Interviewer: The target is elongation factor Ts from Candidatus Giovannonibacteria: MTVSADSVKRLRELTGASVALCKKALEEAEGDTDKAIALLQKSSEAVALKKAERKTGAGVIDSYIHVNRRVGVLLELRCETDFVAKNAEFQALAHDLALHIAGMAPEDVIALMAQPYVKDPSTSIEELIKRAIGRFGEKIEVARFTRYEV

The starting nanobody, numbered sequentially like the target, is: QVQLVESGGGVVQPGRSLRLSCAASGSIFRIYAMGWYRQAPGKQRELVASILVPLDITNYADSVKGRFTISRDNSKNTMYLQMNSLKPEDTAVYYCYAIATGSPGASPSDAEAYWGQGTQVTVSS

In silico complex, binder last:
Amino acid sequence: MTVSADSVKRLRELTGASVALCKKALEEAEGDTDKAIALLQKSSEAVALKKAERKTGAGVIDSYIHVNRRVGVLLELRCETDFVAKNAEFQALAHDLALHIAGMAPEDVIALMAQPYVKDPSTSIEELIKRAIGRFGEKIEVARFTRYEV
Amino acid sequence: QVQLVESGGGVVQPGRSLRLSCAASGSIFRIYAMGWYRQAPGKQRELVASILVPLDITNYADSVKGRFTISRDNSKNTMYLQMNSLKPEDTAVYYCYAIATGSPGASPSDAEAYWGQGTQVTVSS
């Protein structure tokens, strides 16, 4: 089955996966976009497993102080290289996670990973991170966070 | 069980407004987030707007910024989406969601996602 460039582009826009992964998923799905999305999810999980043993030598610290001054979050999101750490989409992910933590108040990283994501509750935080690992091609982890509330 | 019921959908002309409501009921201990998705025929579901309830932090899709406003009435467990300057591209089924705990004493870690049945919005000349 021949996969069109337009369908690969749309799948990449929808999922954020690499062009190669999107093309492979569409080929395996015989052009079915919903099936291709499911295949990409499975592939992202497999990539995340392979990356789990890597060391994360880079990352960002991000923070959020709510306007009422009664809730504050500090978050460390790590990756492997400064190239990814300086990427705007990686930094946006870190900020989105800080806001999620401010609102959802997970007790620790294990609890955080299991929570439904406030911007897409069909996805857990764990799944969100696995998708990011697939997109960036590097191990990504929430190393730690703290949340204060008065 | 948390239950969500949408209302306020309908058929309107371009440039007009609609206000959607999402009422949460049932066994509700705490609501952490609420929001709206929409799905047009043949397209993937997309986030329209969300609100983190304890802090009232709002987020909007770029396509609706400046036209749509999410809000809520804490006393009624009801969320609203004010949709102004509607365009044919806004035609979709609109779904509300909530992230909530339904049991007294549940921790934030026990929160789950709940979805409504959807309400149709059609913008046509």

Designer: Every structure and binding outcome here is a prediction, with no measured affinity behind it.

Interviewer: The first mutant is N59D, in the binder's CDR2, where the asparagine rests against the target's K119. What happens?

Designer: Predicted binding is greatly improved, and this becomes the template. D59 keeps the contact and adds a salt bridge to K119, while binder L55 picks up target G103. Aspartate is about the size of asparagine, so the gain probably comes from placing a negative charge beside the lysine.

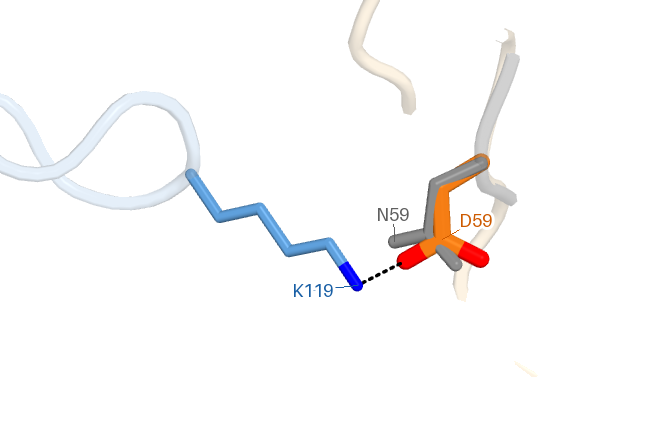
N59D beside target K119, with the old side chain gray, the new one orange and target residues blue. Dashes in these pictures mark polar contacts in a single prediction; some don't hold up in repeat predictions, and the text doesn't count them.

Interviewer: Next is Y97S in CDR3. The tyrosine hydrogen-bonds to the backbone of target V118 and lies against P121, both in one loop.

Designer: Predicted binding is sharply reduced. The mutant has no reliable modelled pose, so its contacts can't be read. Serine is presumably too short to replace either the ring or its distant hydroxyl.

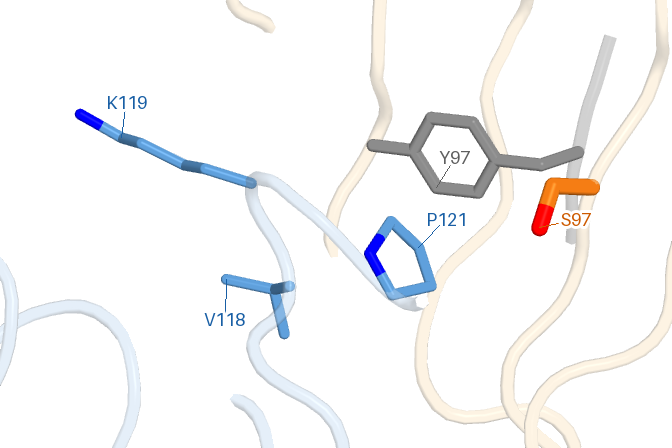
Y97S with target V118, K119 and P121.

Interviewer: What about S50Y in CDR2? That serine only grazes the target's V118 and K119.

Designer: Here predicted binding is improved, so Y50 joins D59 in the template. The ring settles against both residues, likely filling space that serine leaves empty. Nearby contacts shift too. Binder L47 meets K119, and I57 gains target A102 as L55 loses A102 and G103. D59 gives up its packing against K119 and sits near the target's D96, a like charge.

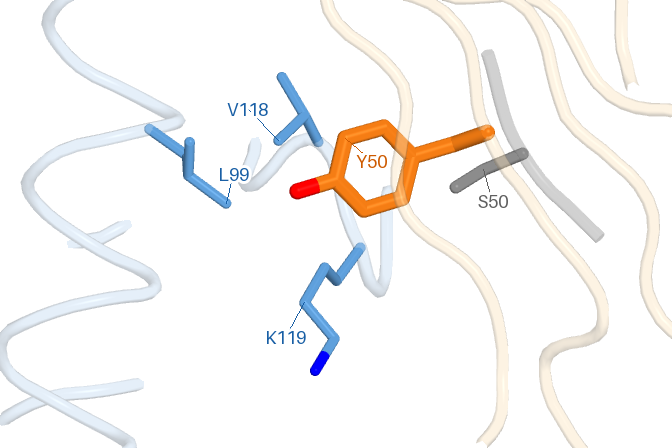
S50Y with target L99, V118 and K119.

Interviewer: And Y97W, putting a larger ring where tyrosine engages the target's V118 backbone and P121?

Designer: That leaves predicted binding much reduced. Tryptophan still covers P121, but the hydrogen bond to V118 is gone, and a new one from binder Y37 to target D120 doesn't compensate. An aromatic ring alone appears insufficient.

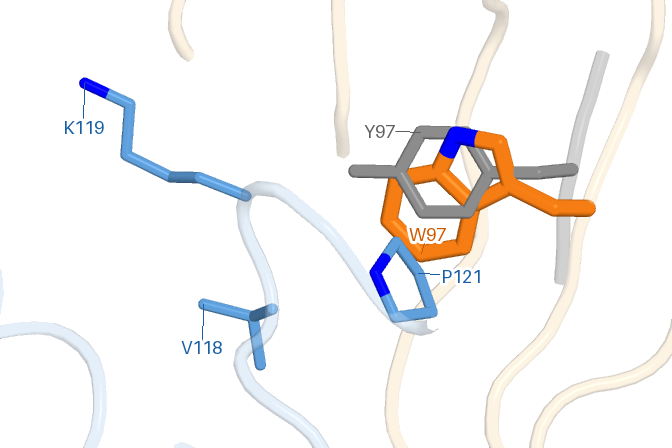
Y97W with target V118, K119 and P121.

Interviewer: How does Y50H fare? The template's tyrosine leans on target V118 and K119.

Designer: Predicted binding is heavily reduced, even though binder D59 forms a salt bridge with K119. Histidine keeps K119 but loses V118, and binder L52 and I57 lose target G103 and A102, respectively. The smaller, more polar ring probably fills this space poorly.

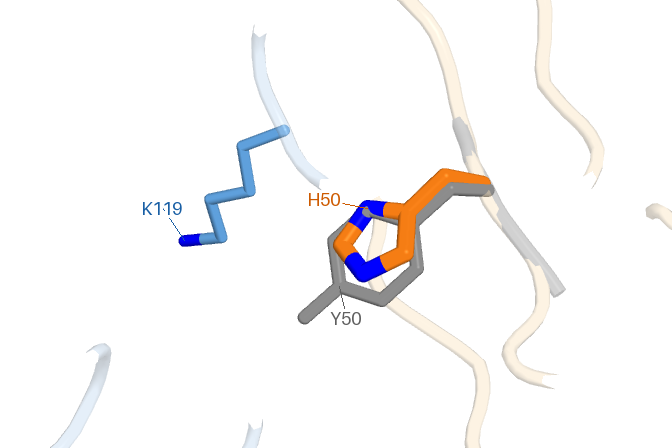
Y50H near target K119, with the old binder superimposed on the new pose.

Interviewer: Now take the binder's A111D, in CDR3. The alanine just brushes target P116.

Designer: Predicted binding is reduced. The aspartate finds no lasting partner, while contacts change elsewhere, with binder I99 and P108 meeting target M104. An unpaired charge may be unwelcome here, but the contacts give no clear explanation.

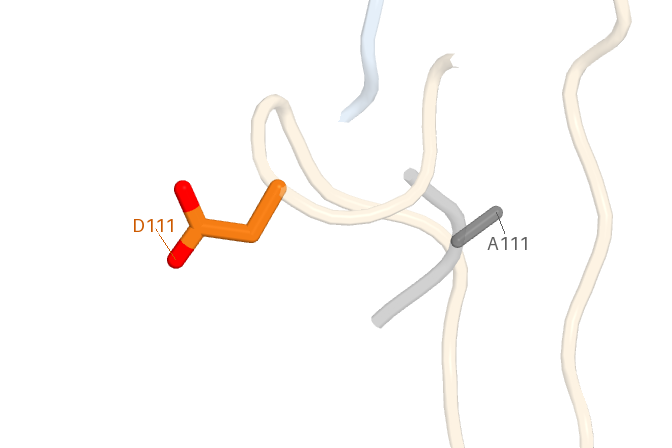
The binder's A111D, with the old binder superimposed on the new pose and no target residue close enough to draw.

Interviewer: Y50F removes only the hydroxyl from the ring that contacts target V118 and K119. What does that do?

Designer: The result is reduced predicted binding, though less severely than with histidine. Phenylalanine likewise keeps K119 and loses V118, and the same neighbouring contacts with target G103 and A102 disappear. Tyrosine shows no hydrogen bond to the target here, so its hydroxyl may help through reach or by positioning the ring.

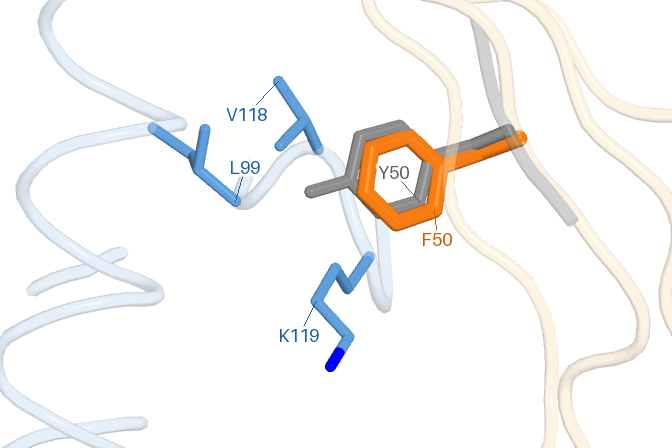
Y50F with target L99, V118 and K119.

Interviewer: Y97S comes up again, now with Y50 in the template. It replaces the tyrosine that binds the target's V118 backbone and touches P121.

Designer: Again, predicted binding is greatly reduced. Serine makes only glancing contact with P121 and no bond to V118. Binder Y37, in the framework, also loses its hydrogen bond to the target's K119 backbone, which suggests a looser hold on the whole loop.

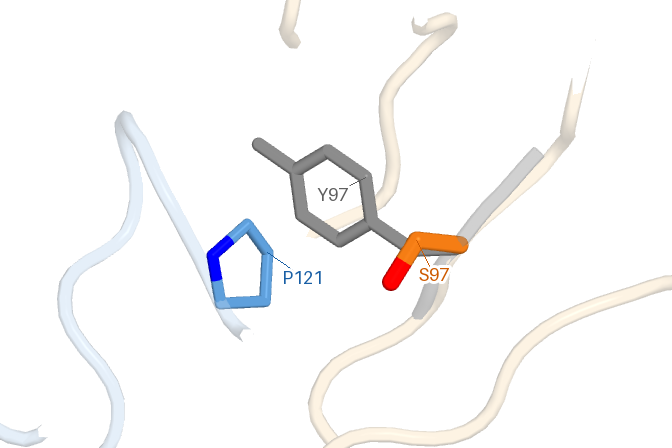
Y97S near target P121, with the old binder superimposed on the new pose.

Interviewer: What of I99E in CDR3? The isoleucine nestles among target P116, V118 and P121.

Designer: Predicted binding is strongly reduced, and no dependable pose emerges. Those target side chains are all nonpolar, so a likely cause is the cost of stripping water from a carboxylate with no positive partner.

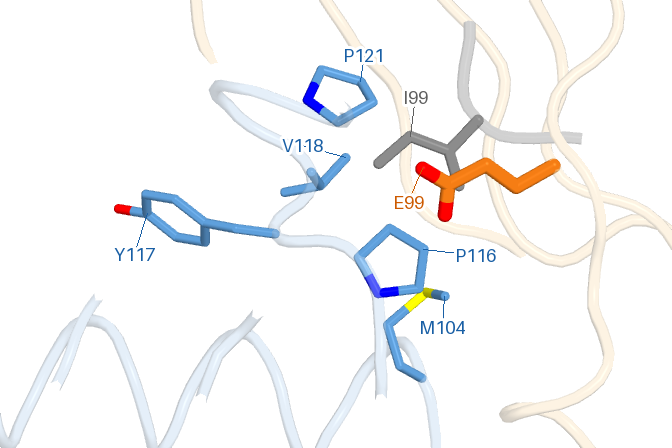
I99E with target M104, P116, Y117, V118 and P121.

Interviewer: With Y97Q, a flexible polar side chain replaces the ring that lies against target P121 and bonds to the V118 backbone. How does it do?

Designer: It shows much reduced predicted binding. Glutamine can donate hydrogen bonds, yet here it only skims V118 and P121. Binder W115 loses P121 as well, and a salt bridge from binder D59 to target K119 doesn't make up for it. The donor probably needs tyrosine's length and rigidity.

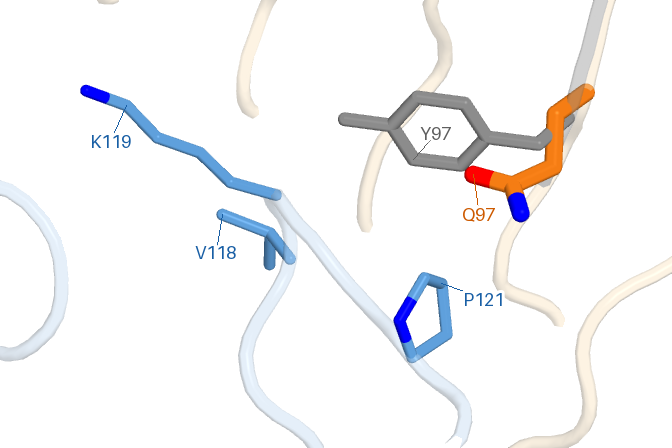
Y97Q with target V118, K119 and P121.

Interviewer: Then there is S109Y in CDR3. The serine hydrogen-bonds to the backbone of the target's own A111, in a helix.

Designer: Predicted binding is reduced by a wide margin. Tyrosine lies against target A111 and A114, but the hydrogen bond is lost. A short hydroxyl side chain seems to suit this spot better than a bulky ring.

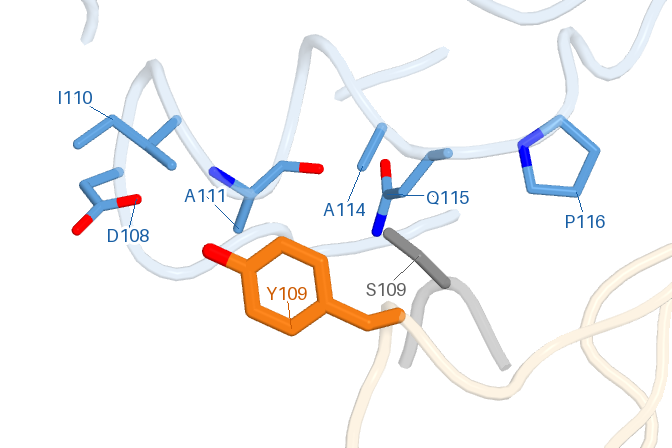
S109Y with target D108, I110, A111, A114, Q115 and P116.

Interviewer: Back on the binder, what does A111R do, given the alanine's faint contact with target P116?

Designer: It brings a large reduction in predicted binding. Arginine reaches the backbone of target M104 with a hydrogen bond, so the new contact doesn't account for the loss. Since aspartate also does worse than alanine, this position may prefer something small and uncharged.

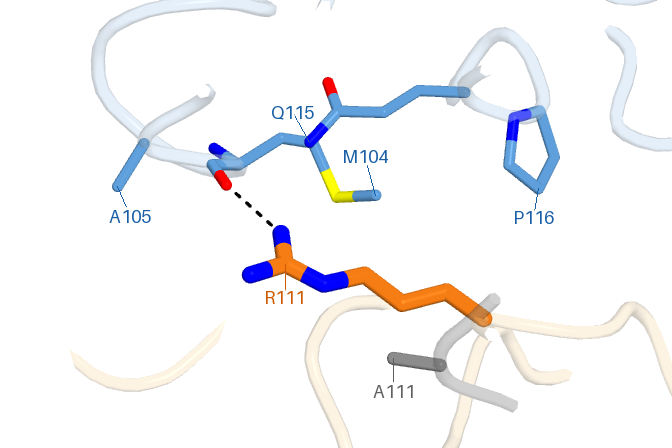
The binder's A111R with target M104, A105, Q115 and P116.

Interviewer: And Y97V, a compact hydrophobic residue in place of the tyrosine that holds the target's V118 backbone and P121?

Designer: Predicted binding is steeply reduced. Valine keeps no consistent contact with the target. As with glutamine, binder W115 loses P121 while D59 pairs with target K119. Every replacement at 97 with a readable pose lacks the V118 hydrogen bond, which points to that bond as an anchor.

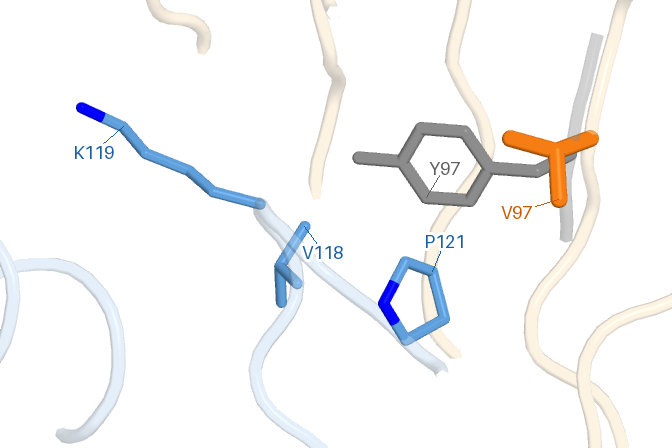
Y97V with target V118, K119 and P121.

Interviewer: Consider P108M in CDR3. The proline sits at the fringe of target M104, Q115 and P116.

Designer: With methionine, predicted binding is improved, and the swap enters the template. M108 makes fuller contact with those same residues. Its long, flexible, nonpolar side chain plausibly fits a surface that proline can hardly reach.

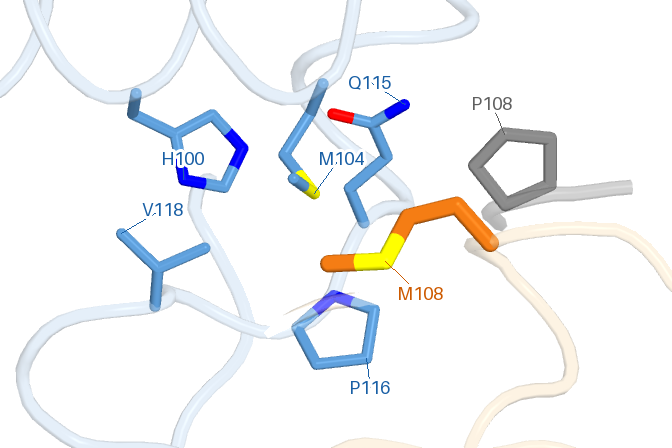
P108M with target H100, M104, Q115, P116 and V118.

Interviewer: What happens with Y32H in CDR1, where tyrosine rests on the target's M104?

Designer: Predicted binding is essentially unchanged, and the template keeps Y32. Histidine maintains the M104 contact, so either ring seems adequate.

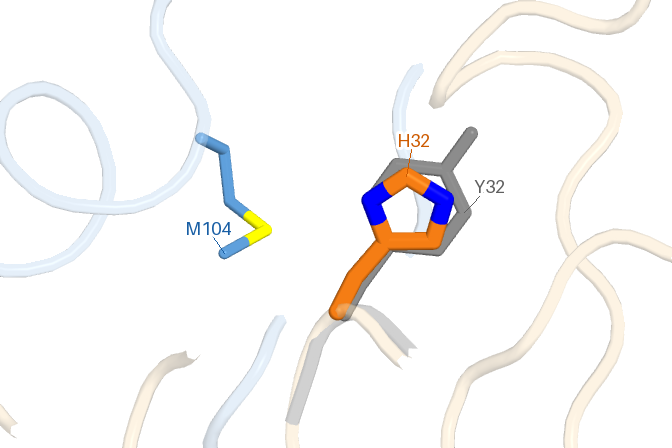
Y32H with target M104.

Interviewer: Which design is best overall?

Designer: It is S50Y/N59D/P108M, with a confidently modelled interface and predicted binding greatly improved over the start. Its sequence is: QVQLVESGGGVVQPGRSLRLSCAASGSIFRIYAMGWYRQAPGKQRELVAYILVPLDITDYADSVKGRFTISRDNSKNTMYLQMNSLKPEDTAVYYCYAIATGSPGASMSDAEAYWGQGTQVTVSS

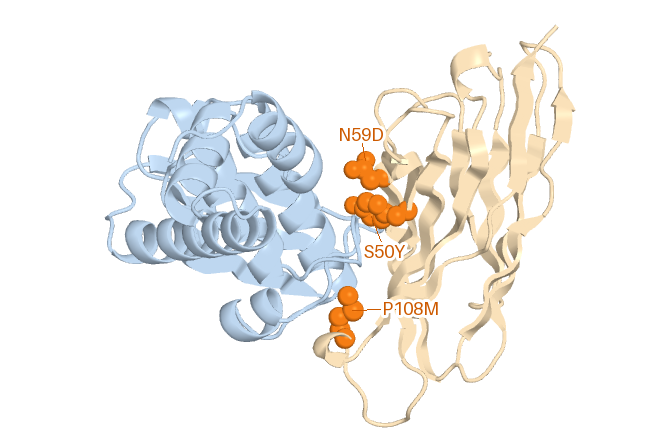
The final complex, with the target pale blue, the binder pale orange and side chains that differ from the start as orange spheres.

Interviewer: So what does this target want from a binder?

Designer: The predictions favor a close grip on the target loop from P116 to P121. On the binder, that means tyrosine at 97 to bond with the V118 backbone and cover P121, tyrosine at 50 to span V118 and K119, and nonpolar isoleucine at 99. Framework Y37, R45, L47 and W115 also contact that loop, while CDR2's L52, L55 and I57 cover the adjoining helix and strands, though none of these is tested by a swap.

The predictions also favor methionine at binder position 108, serine at 109 and alanine at 111, and accept tyrosine or histidine at 32. Aspartate is preferred to asparagine at 59, although the final model places it near target D96 without the K119 salt bridge. They argue against replacing the tyrosines at 50 and 97, even with other aromatics, against bulk at 109, and against charge at 99 or 111.